The binder covers a strongly basic face of its target, a DNA-binding protein from Mycobacteriaceae: lysines, arginines and a histidine dominate, with a few acids and tyrosines among them. Both the structures and the binding effects described here are computed predictions; nothing has been measured.

Target sequence: MTRTALSLADREYFGYEDAAAYLRSKGLDDVSKHTIDTHYRRTKKLPGEPKRVGRKVFWHRSQLDALIEAL

Starting binder, 80 residues: SEMEEELMRIVDDPEVEDVYDIVERVGRRAKARGELGELRRERRRVVRRARRRLSPDKARDFALILDNAVEDTIEALRAQ

Predicted starting complex, target first:
């Protein structure tokens, strides 16, 4: 794919769906938006707070990498 | 119902924060009326409609996010 700026390898910030896709790209293939939400709000394995822009939230890659290490 | 109408408006591409905001707003009104249990009944109605409209995977994901939002809201409002 020659035109996508949506490459997960190049992205620093991820909305809920893109965050789930990032984890799936690492081989965690049963991850969804629900998984991200649960680990942010309930288990706290997704550390820190997301960046909030209007009604959307964005997770930094380092937060998602920390989640992967904690799983 | 109010929760059903608002959630179905966004059901095709819901933002997680919008689900929480809707449930929390409806939950505050339900608590004021002594009707927090209504949230769980409304969740069931919304899930049934979502299953008819969305693919199985999307419906399951939406239902699980909604379950989190409803249970977190009930817990938070009962602690006040």
């Amino acid at each position: 794919m020659t035109r996508t700026a949506l490459s997960l390898a190049d992205r620093e910030y991820f909305g809920y769906e893109d965050a789930a896709a990032y984890l799936r790209s690492k081989g965690l293939d049963d991850v969804s938006k629900h998984t991200i939400d649960t680990h942010y709000r309930r288990t706290k394995k997704l550390p820190g707070e997301p960046k909030r822009v209007g009604r959307k939230v964005f997770w930094h890659r380092s937060q998602l990498d920390a989640l992967i290490e904690a799983l | 119902s109010e929760m059903e109408e608002e959630l179905m408006r966004i059901v095709d591409d819901p933002e997680v924060e919008d689900v929480y905001d809707i449930v929390e707003r409806v939950g505050r009104r339900a608590k004021a009326r002594g009707e927090l249990g209504e949230l769980r009944r409304e969740r069931r109605r919304v899930v049934r409609r979502a299953r008819r409209r969305l693919s199985p995977d999307k419906a399951r994901d939406f239902a699980l996010i909604l379950d989190n939002a409803v249970e977190d809201t009930i817990e938070a409002l009962r602690a006040q």

The target's Lys33, His34, Asp37, Thr38, Tyr40, Arg41 and Arg42 lie on helices, as do Tyr16 and Glu17. Arg52, Lys56 and Val57 are on strands, and Ser32, Pro50 and Arg55 are in loops. The starting binder meets this face with two segments. In the first, a loop (Pro14, Glu15) runs into helix 2 (Val16, Glu17, Asp18, Tyr20); the second is helix 4 (Asp61, Leu64, Ile65, Asn68, Asp72). Many of these residues are acidic, which suits a basic surface.

Each variant below changes the current lead, the best-ranked design so far, and replaces it only if it ranks higher.

### Asn68Asp

Asn68 sits on the binder's helix 4. What happens when it becomes an aspartate?

The variant ranks lower than the starting design, which stays the current lead. Asn68 hydrogen-bonds to the target's Asp37, Thr38 and Arg42. In the variant the binder adopts a different pose, and Asp68 instead lies against the target's Glu12 and Tyr13, with a hydrogen bond to the backbone of Glu12. A likely reason is that an acid gains little beside another acid, though the change of pose affects much more than this residue.

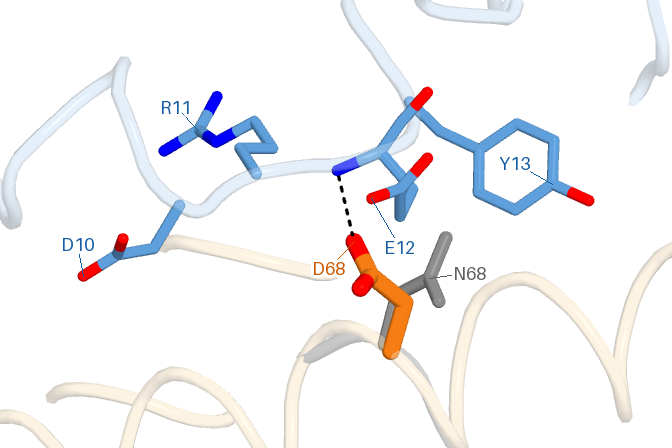
Asn68Asp, with the old binder laid onto the new pose: old side chain gray, new one orange, and the target's Asp10, Arg11, Glu12 and Tyr13 blue. In every panel, a dashed line is a polar contact in that particular model; some don't hold up in repeat predictions, and the text doesn't count them.

### Asp21Glu

Asp21 is on the binder's helix 2. Does it matter if this acid grows one carbon longer?

The predicted effect is positive, and the variant becomes the current lead. Asp21 has no lasting contact with the target, whereas Glu21 makes a marginal one with the target's Arg55. The longer acid may reach a little closer to that positive charge, but so faint a contact explains the gain only loosely.

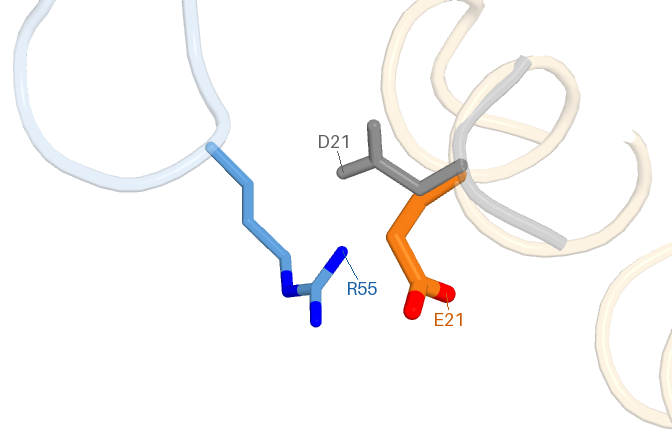
Asp21Glu, shown with the target's Arg55.

### Glu17Pro

Glu17 lies near the start of the binder's helix 2. Can a proline take its place?

The variant is predicted to bind much worse, and the current lead stands. Glu17 forms salt bridges with the target's Arg41 and Arg52 and rests against Val57. With proline the prediction settles on no reliable pose, so there are no new contacts to read. Proline probably fails to compensate because it offers neither a charge for the arginines nor a large surface for their surroundings.

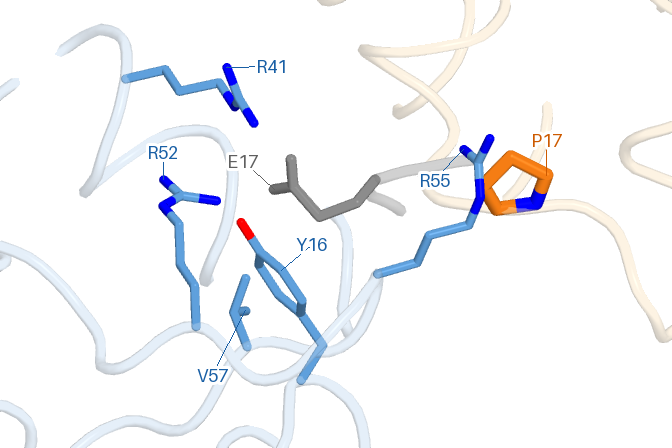
Glu17Pro, laid onto the earlier design's pose, with the target's Tyr16, Arg41, Arg52, Arg55 and Val57.

### Tyr20Arg/Glu21Asp/Arg43Ala

Two of these edits fall on the binder's helix 2 and the third on helix 3. How does the trio fare?

The modelled interface deteriorates severely, and none of the three edits is kept. In the current lead, Tyr20 hydrogen-bonds to the target's Asp37 and lies against Asp37 and Arg41, Glu21 only grazes Arg55, and Arg43 has no lasting contact with the target. The variant has no dependable pose, so the contacts cannot say which edit does the damage.

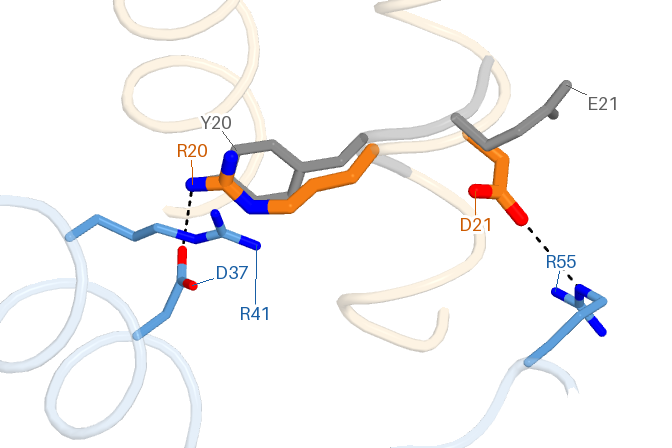
Tyr20Arg and Glu21Asp, shown with the target's Asp37, Arg41 and Arg55.

### Tyr20Thr

Taken alone, can Tyr20 on the binder's helix 2 shrink to a threonine?

The predicted effect is close to neutral, so the current lead is unchanged. Tyrosine's hydrogen bond to the target's Asp37 and its packing against Asp37 and Arg41 give way to a single hydrogen bond between Thr20 and Arg41. Elsewhere, the binder's Asp61 gains a hydrogen bond to the target's His34. Threonine is smaller but still polar, which may be enough here.

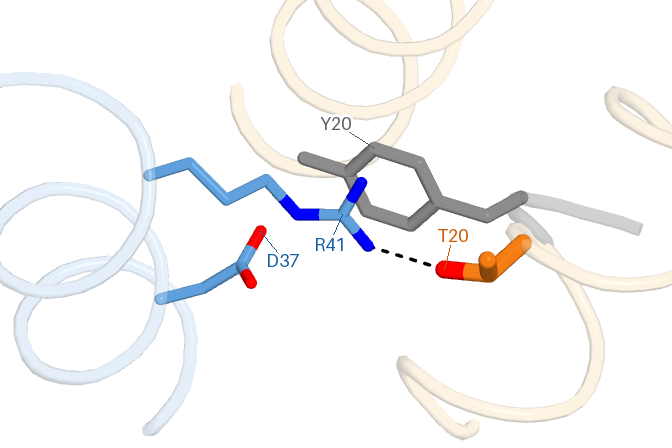
Tyr20Thr, shown with the target's Asp37 and Arg41.

### Asp72Lys

Asp72 is on the binder's helix 4. What if its charge is reversed?

This edit is predicted to weaken binding greatly, and it is dropped. Asp72 forms a salt bridge with the target's Arg42, while the lysine variant gives no trustworthy pose. The natural inference is that a positive side chain replaces attraction to Arg42 with repulsion.

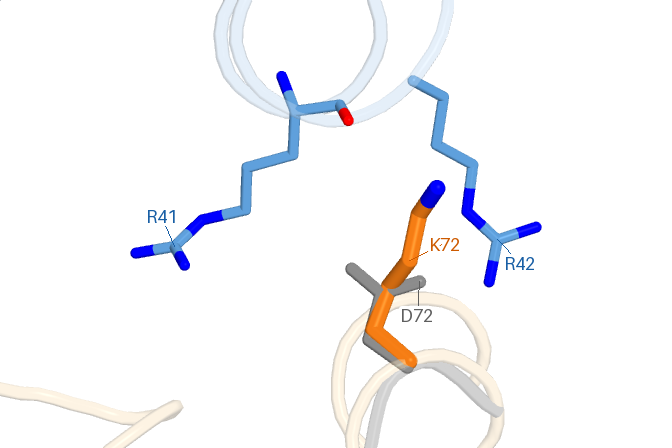
Asp72Lys, laid onto the earlier design's pose, with the target's Arg41 and Arg42.

### Pro14Tyr

Pro14 sits in the loop just before the binder's helix 2. What does a tyrosine do there?

The variant ranks higher and becomes the current lead. Pro14 touches the target through its backbone, which hydrogen-bonds to Lys33. Tyr14 hydrogen-bonds to the same lysine and also packs against it. Tyrosine probably helps by combining a polar group with a broad aromatic surface. The gain comes despite two apparent costs: the binder's Val16 loses its packing against the target's Asp37, and the binder's Asp61 now lies near the target's Glu17, another acid.

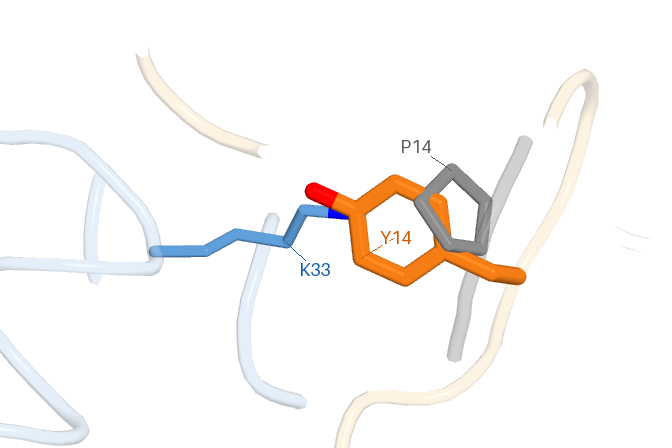
Pro14Tyr, shown with the target's Lys33.

### Leu64Phe

Leu64 is on the binder's helix 4. Is a larger, aromatic side chain any better?

The variant and the current lead rank about level, so the leucine stays. Both Leu64 and Phe64 pack against the target's His34. Around them, the binder's Glu17 newly touches the target's Arg55, and Asp61 gains a hydrogen bond to His34. The simplest reading is that one apolar group does the other's job.

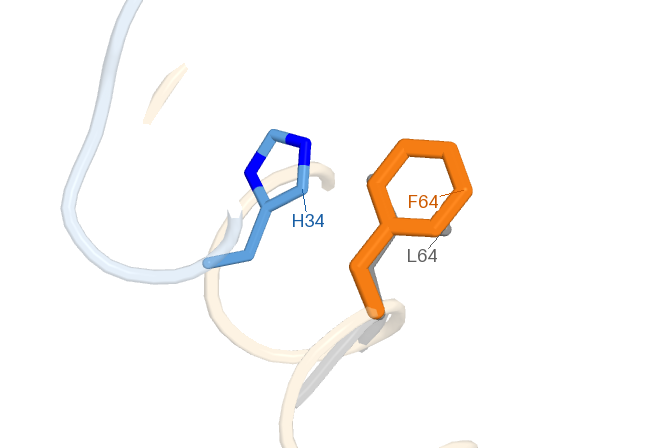
Leu64Phe, shown with the target's His34.

### Asn68Asp on the newer lead

The current lead now carries Tyr14 and Glu21. Does the aspartate at position 68 of the binder behave as it did before?

This time the modelled interface improves, and the variant becomes the current lead. Asn68 hydrogen-bonds to the target's Thr38 and Arg42, bonds to Arg42 through its backbone as well, and packs against that arginine. Asp68 stays against Arg42, adds a salt bridge with it, and hydrogen-bonds to His34. Gaining a negative charge beside an arginine is the likely benefit, and one that the earlier, displaced pose did not offer. Nearby, the binder's Tyr14 regains a backbone hydrogen bond to Lys33, while Tyr20 no longer packs against Asp37.

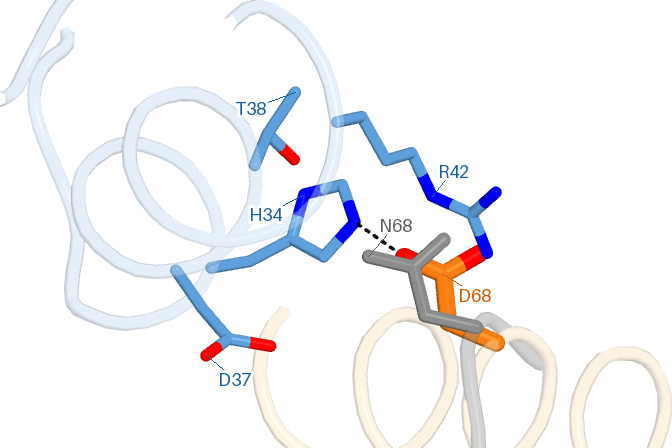
Asn68Asp, shown with the target's His34, Asp37, Thr38 and Arg42.

### Tyr20Arg/Glu24Arg/Asp67Leu

Two edits are on the binder's helix 2 and one is on helix 4. What do they do together?

Their predicted effect is roughly nil, and the current lead is retained. Tyr20's hydrogen bond to the target's Asp37 becomes a salt bridge from Arg20, which still packs against Arg41 but now sits near its like charge. Positions 24 and 67 have no lasting target contact before or after. The binder's Glu15 loses its salt bridge with Lys56, and Asp68 its packing against Arg42. These gains and losses may simply offset one another.

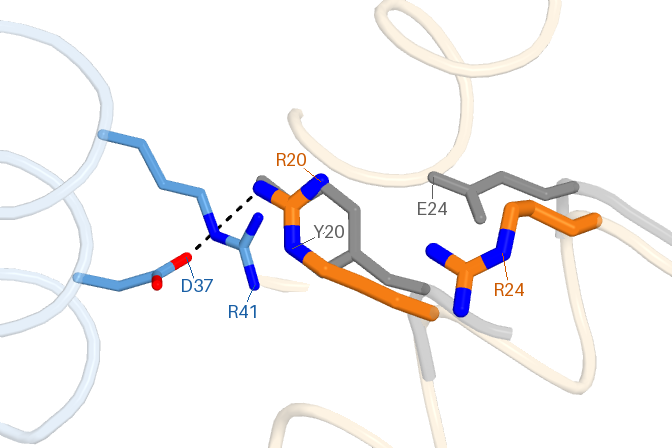
Tyr20Arg and Glu24Arg, shown with the target's Asp37 and Arg41.

### Tyr20Arg

What does the arginine at position 20 of the binder do by itself?

Again there is little predicted change, and the current lead holds. Arg20 forms the salt bridge with the target's Asp37 and packs against Arg41, but lies close to the positive charges of both Arg41 and Arg42. The same two contacts are lost at Glu15 and Asp68. Attraction to one acid is probably balanced by repulsion from two arginines.

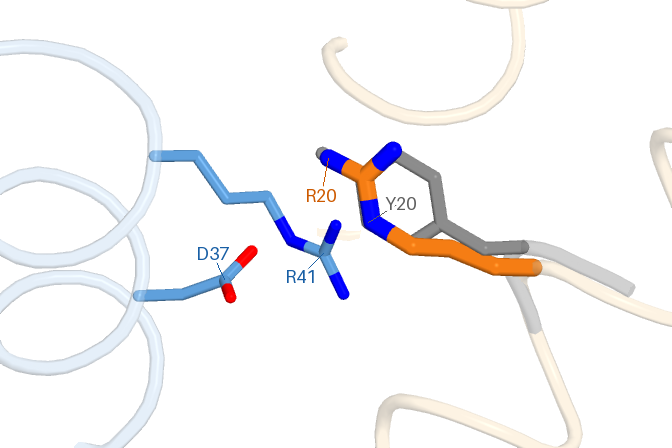
Tyr20Arg, shown with the target's Asp37 and Arg41.

### Glu17Trp/Tyr20Arg/Glu24Arg

All three positions lie on the binder's helix 2. What happens when a tryptophan at 17 joins the two arginines?

The trio is predicted to strengthen binding, and all three edits pass into the current lead. Glu17 gives up its salt bridges with the target's Arg41 and Arg52. In exchange, Trp17 hydrogen-bonds to Tyr16 and packs against Tyr16, Tyr40, Pro50, Arg52 and Val57. Arg20 behaves as it does alone, and Arg24 has no lasting target contact. Trp17's large aromatic surface is the most plausible source of the gain, since Tyr20Arg alone is neutral, but neither Glu17Trp nor Glu24Arg is tested by itself.

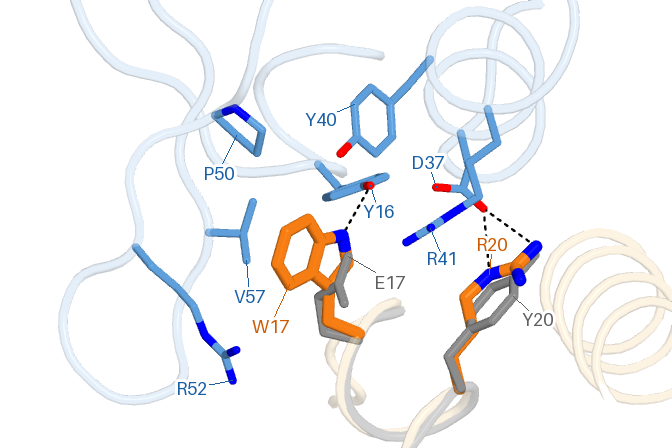
Glu17Trp and Tyr20Arg, shown with the target's Tyr16, Asp37, Tyr40, Arg41, Pro50, Arg52 and Val57.

### Arg20Trp

With Trp17 in place, can position 20 on the binder's helix 2 take a tryptophan too?

The variant ranks far lower, and Arg20 remains. Arg20 pairs with the target's Asp37 and packs against Arg41, despite the like charges nearby. The tryptophan variant yields no pose worth trusting. Losing the charge pair may contribute, but uncharged tyrosine and threonine are tolerated here in earlier leads, so the contacts leave the size of the drop unexplained.

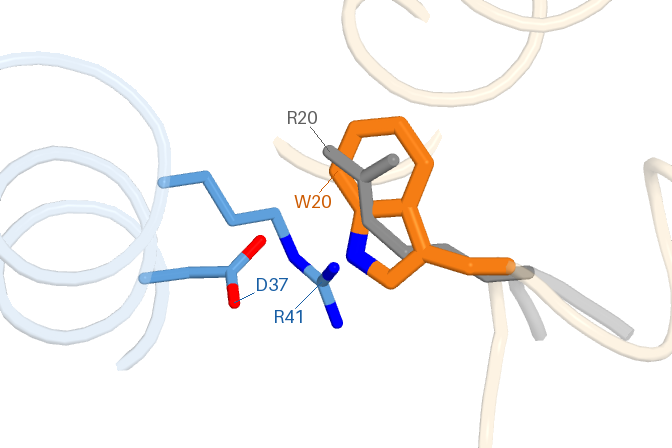
Arg20Trp, laid onto the earlier design's pose, with the target's Asp37 and Arg41.

### Glu15Lys

Glu15 is in the loop before the binder's helix 2. What follows from turning it into a lysine?

The predicted effect is strongly negative, and the edit is discarded. Glu15 packs against the target's Lys56 and forms a salt bridge with it. No reliable pose emerges for the variant. A lysine facing a lysine would be expected to repel it, which fits the result.

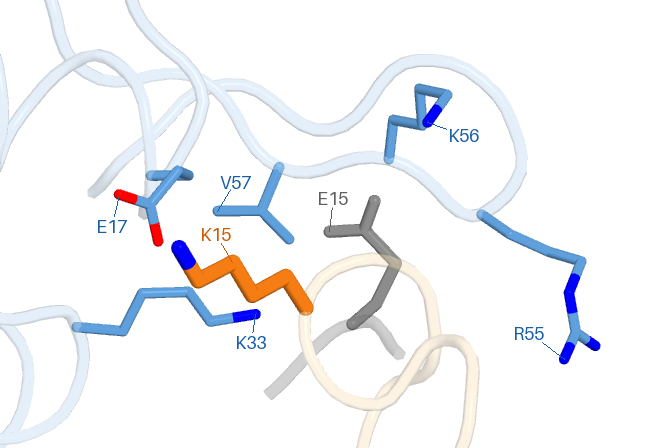
Glu15Lys, laid onto the earlier design's pose, with the target's Glu17, Lys33, Arg55, Lys56 and Val57.

### Leu64Phe on the newer lead

The binder's helix 4 now carries Asp68 near Leu64. Is phenylalanine at 64 still an even trade?

Here it is predicted to bind worse, and Leu64 stays. Either side chain packs against the target's His34. The difference lies nearby: the binder's Asp68 loses its hydrogen bond to His34 and ends up close to the target's Asp37, a like charge. Asp61 does gain a hydrogen bond to His34 and moves clear of the target's Glu17. Perhaps the bulkier ring disturbs Asp68, which was absent when this edit looked neutral.

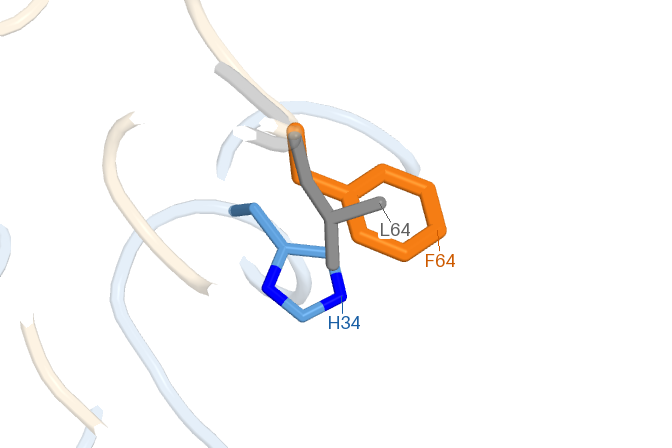
Leu64Phe, shown with the target's His34.

### Glu15Asp/Glu21Asp/Asp72Gly

These edits shorten two acids, one in the loop and one on helix 2, and remove a third from helix 4. Can the binder absorb all that?

The modelled interface deteriorates badly, and the current lead is kept. Asp15 still packs against the target's Lys56 and hydrogen-bonds to the backbone of Val57, but the salt bridge with Lys56 is gone. Asp21 gains one with Arg52, while Gly72 loses the one with Arg42. The pose also shifts. Two lost charge pairs against one gained may explain part of the drop, but the edits cannot be separated.

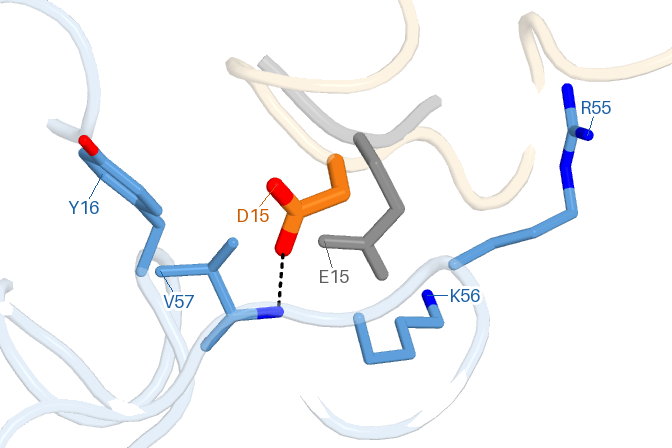
Glu15Asp, shown with the target's Tyr16, Arg55, Lys56 and Val57.

### The best design and what this target wants

The best-ranked design is the lead formed with Trp17, Arg20 and Arg24, which also carries Tyr14, Glu21 and Asp68. It is predicted to bind far better than the starting design, with a confidently modelled interface.

Final binder: SEMEEELMRIVDDYEVWDVREIVRRVGRRAKARGELGELRRERRRVVRRARRRLSPDKARDFALILDDAVEDTIEALRAQ

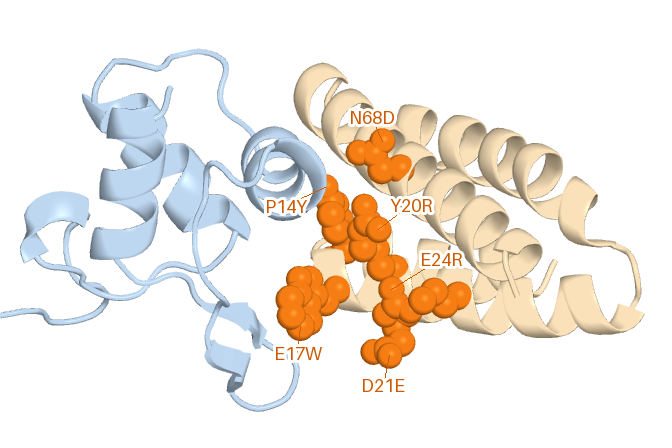
The whole final complex, with the target pale blue, the binder pale orange, and the side chains that differ from the start shown as orange spheres.

The predictions favor acids on the binder opposite the target's basic residues. Glu15 faces Lys56 and Asp72 faces Arg42; lysine at either position is strongly disfavored. Asp68 also suits Arg42, but only when the pose brings them together. Asp18, never varied, pairs with Arg55.

Between the charges, the predictions favor surface. Tyrosine at 14 suits Lys33. A broad aromatic at 17 appears to suit the patch formed by Tyr16, Tyr40, Pro50, Arg52 and Val57, though that gain came with two other edits; proline there is strongly disfavored. Leucine at 64 is enough for His34, and phenylalanine is at best equal.

Position 20 is more forgiving: tyrosine, threonine and arginine rank about alike near Asp37 and Arg41, while tryptophan, tried beside Trp17, does not fit. At 21, glutamate is modestly preferred to aspartate, for reasons the contacts barely show.

Above all, the predictions advise against placing positive charge opposite Lys56 or Arg42, and against assuming that an edit's effect carries over from one lead to the next.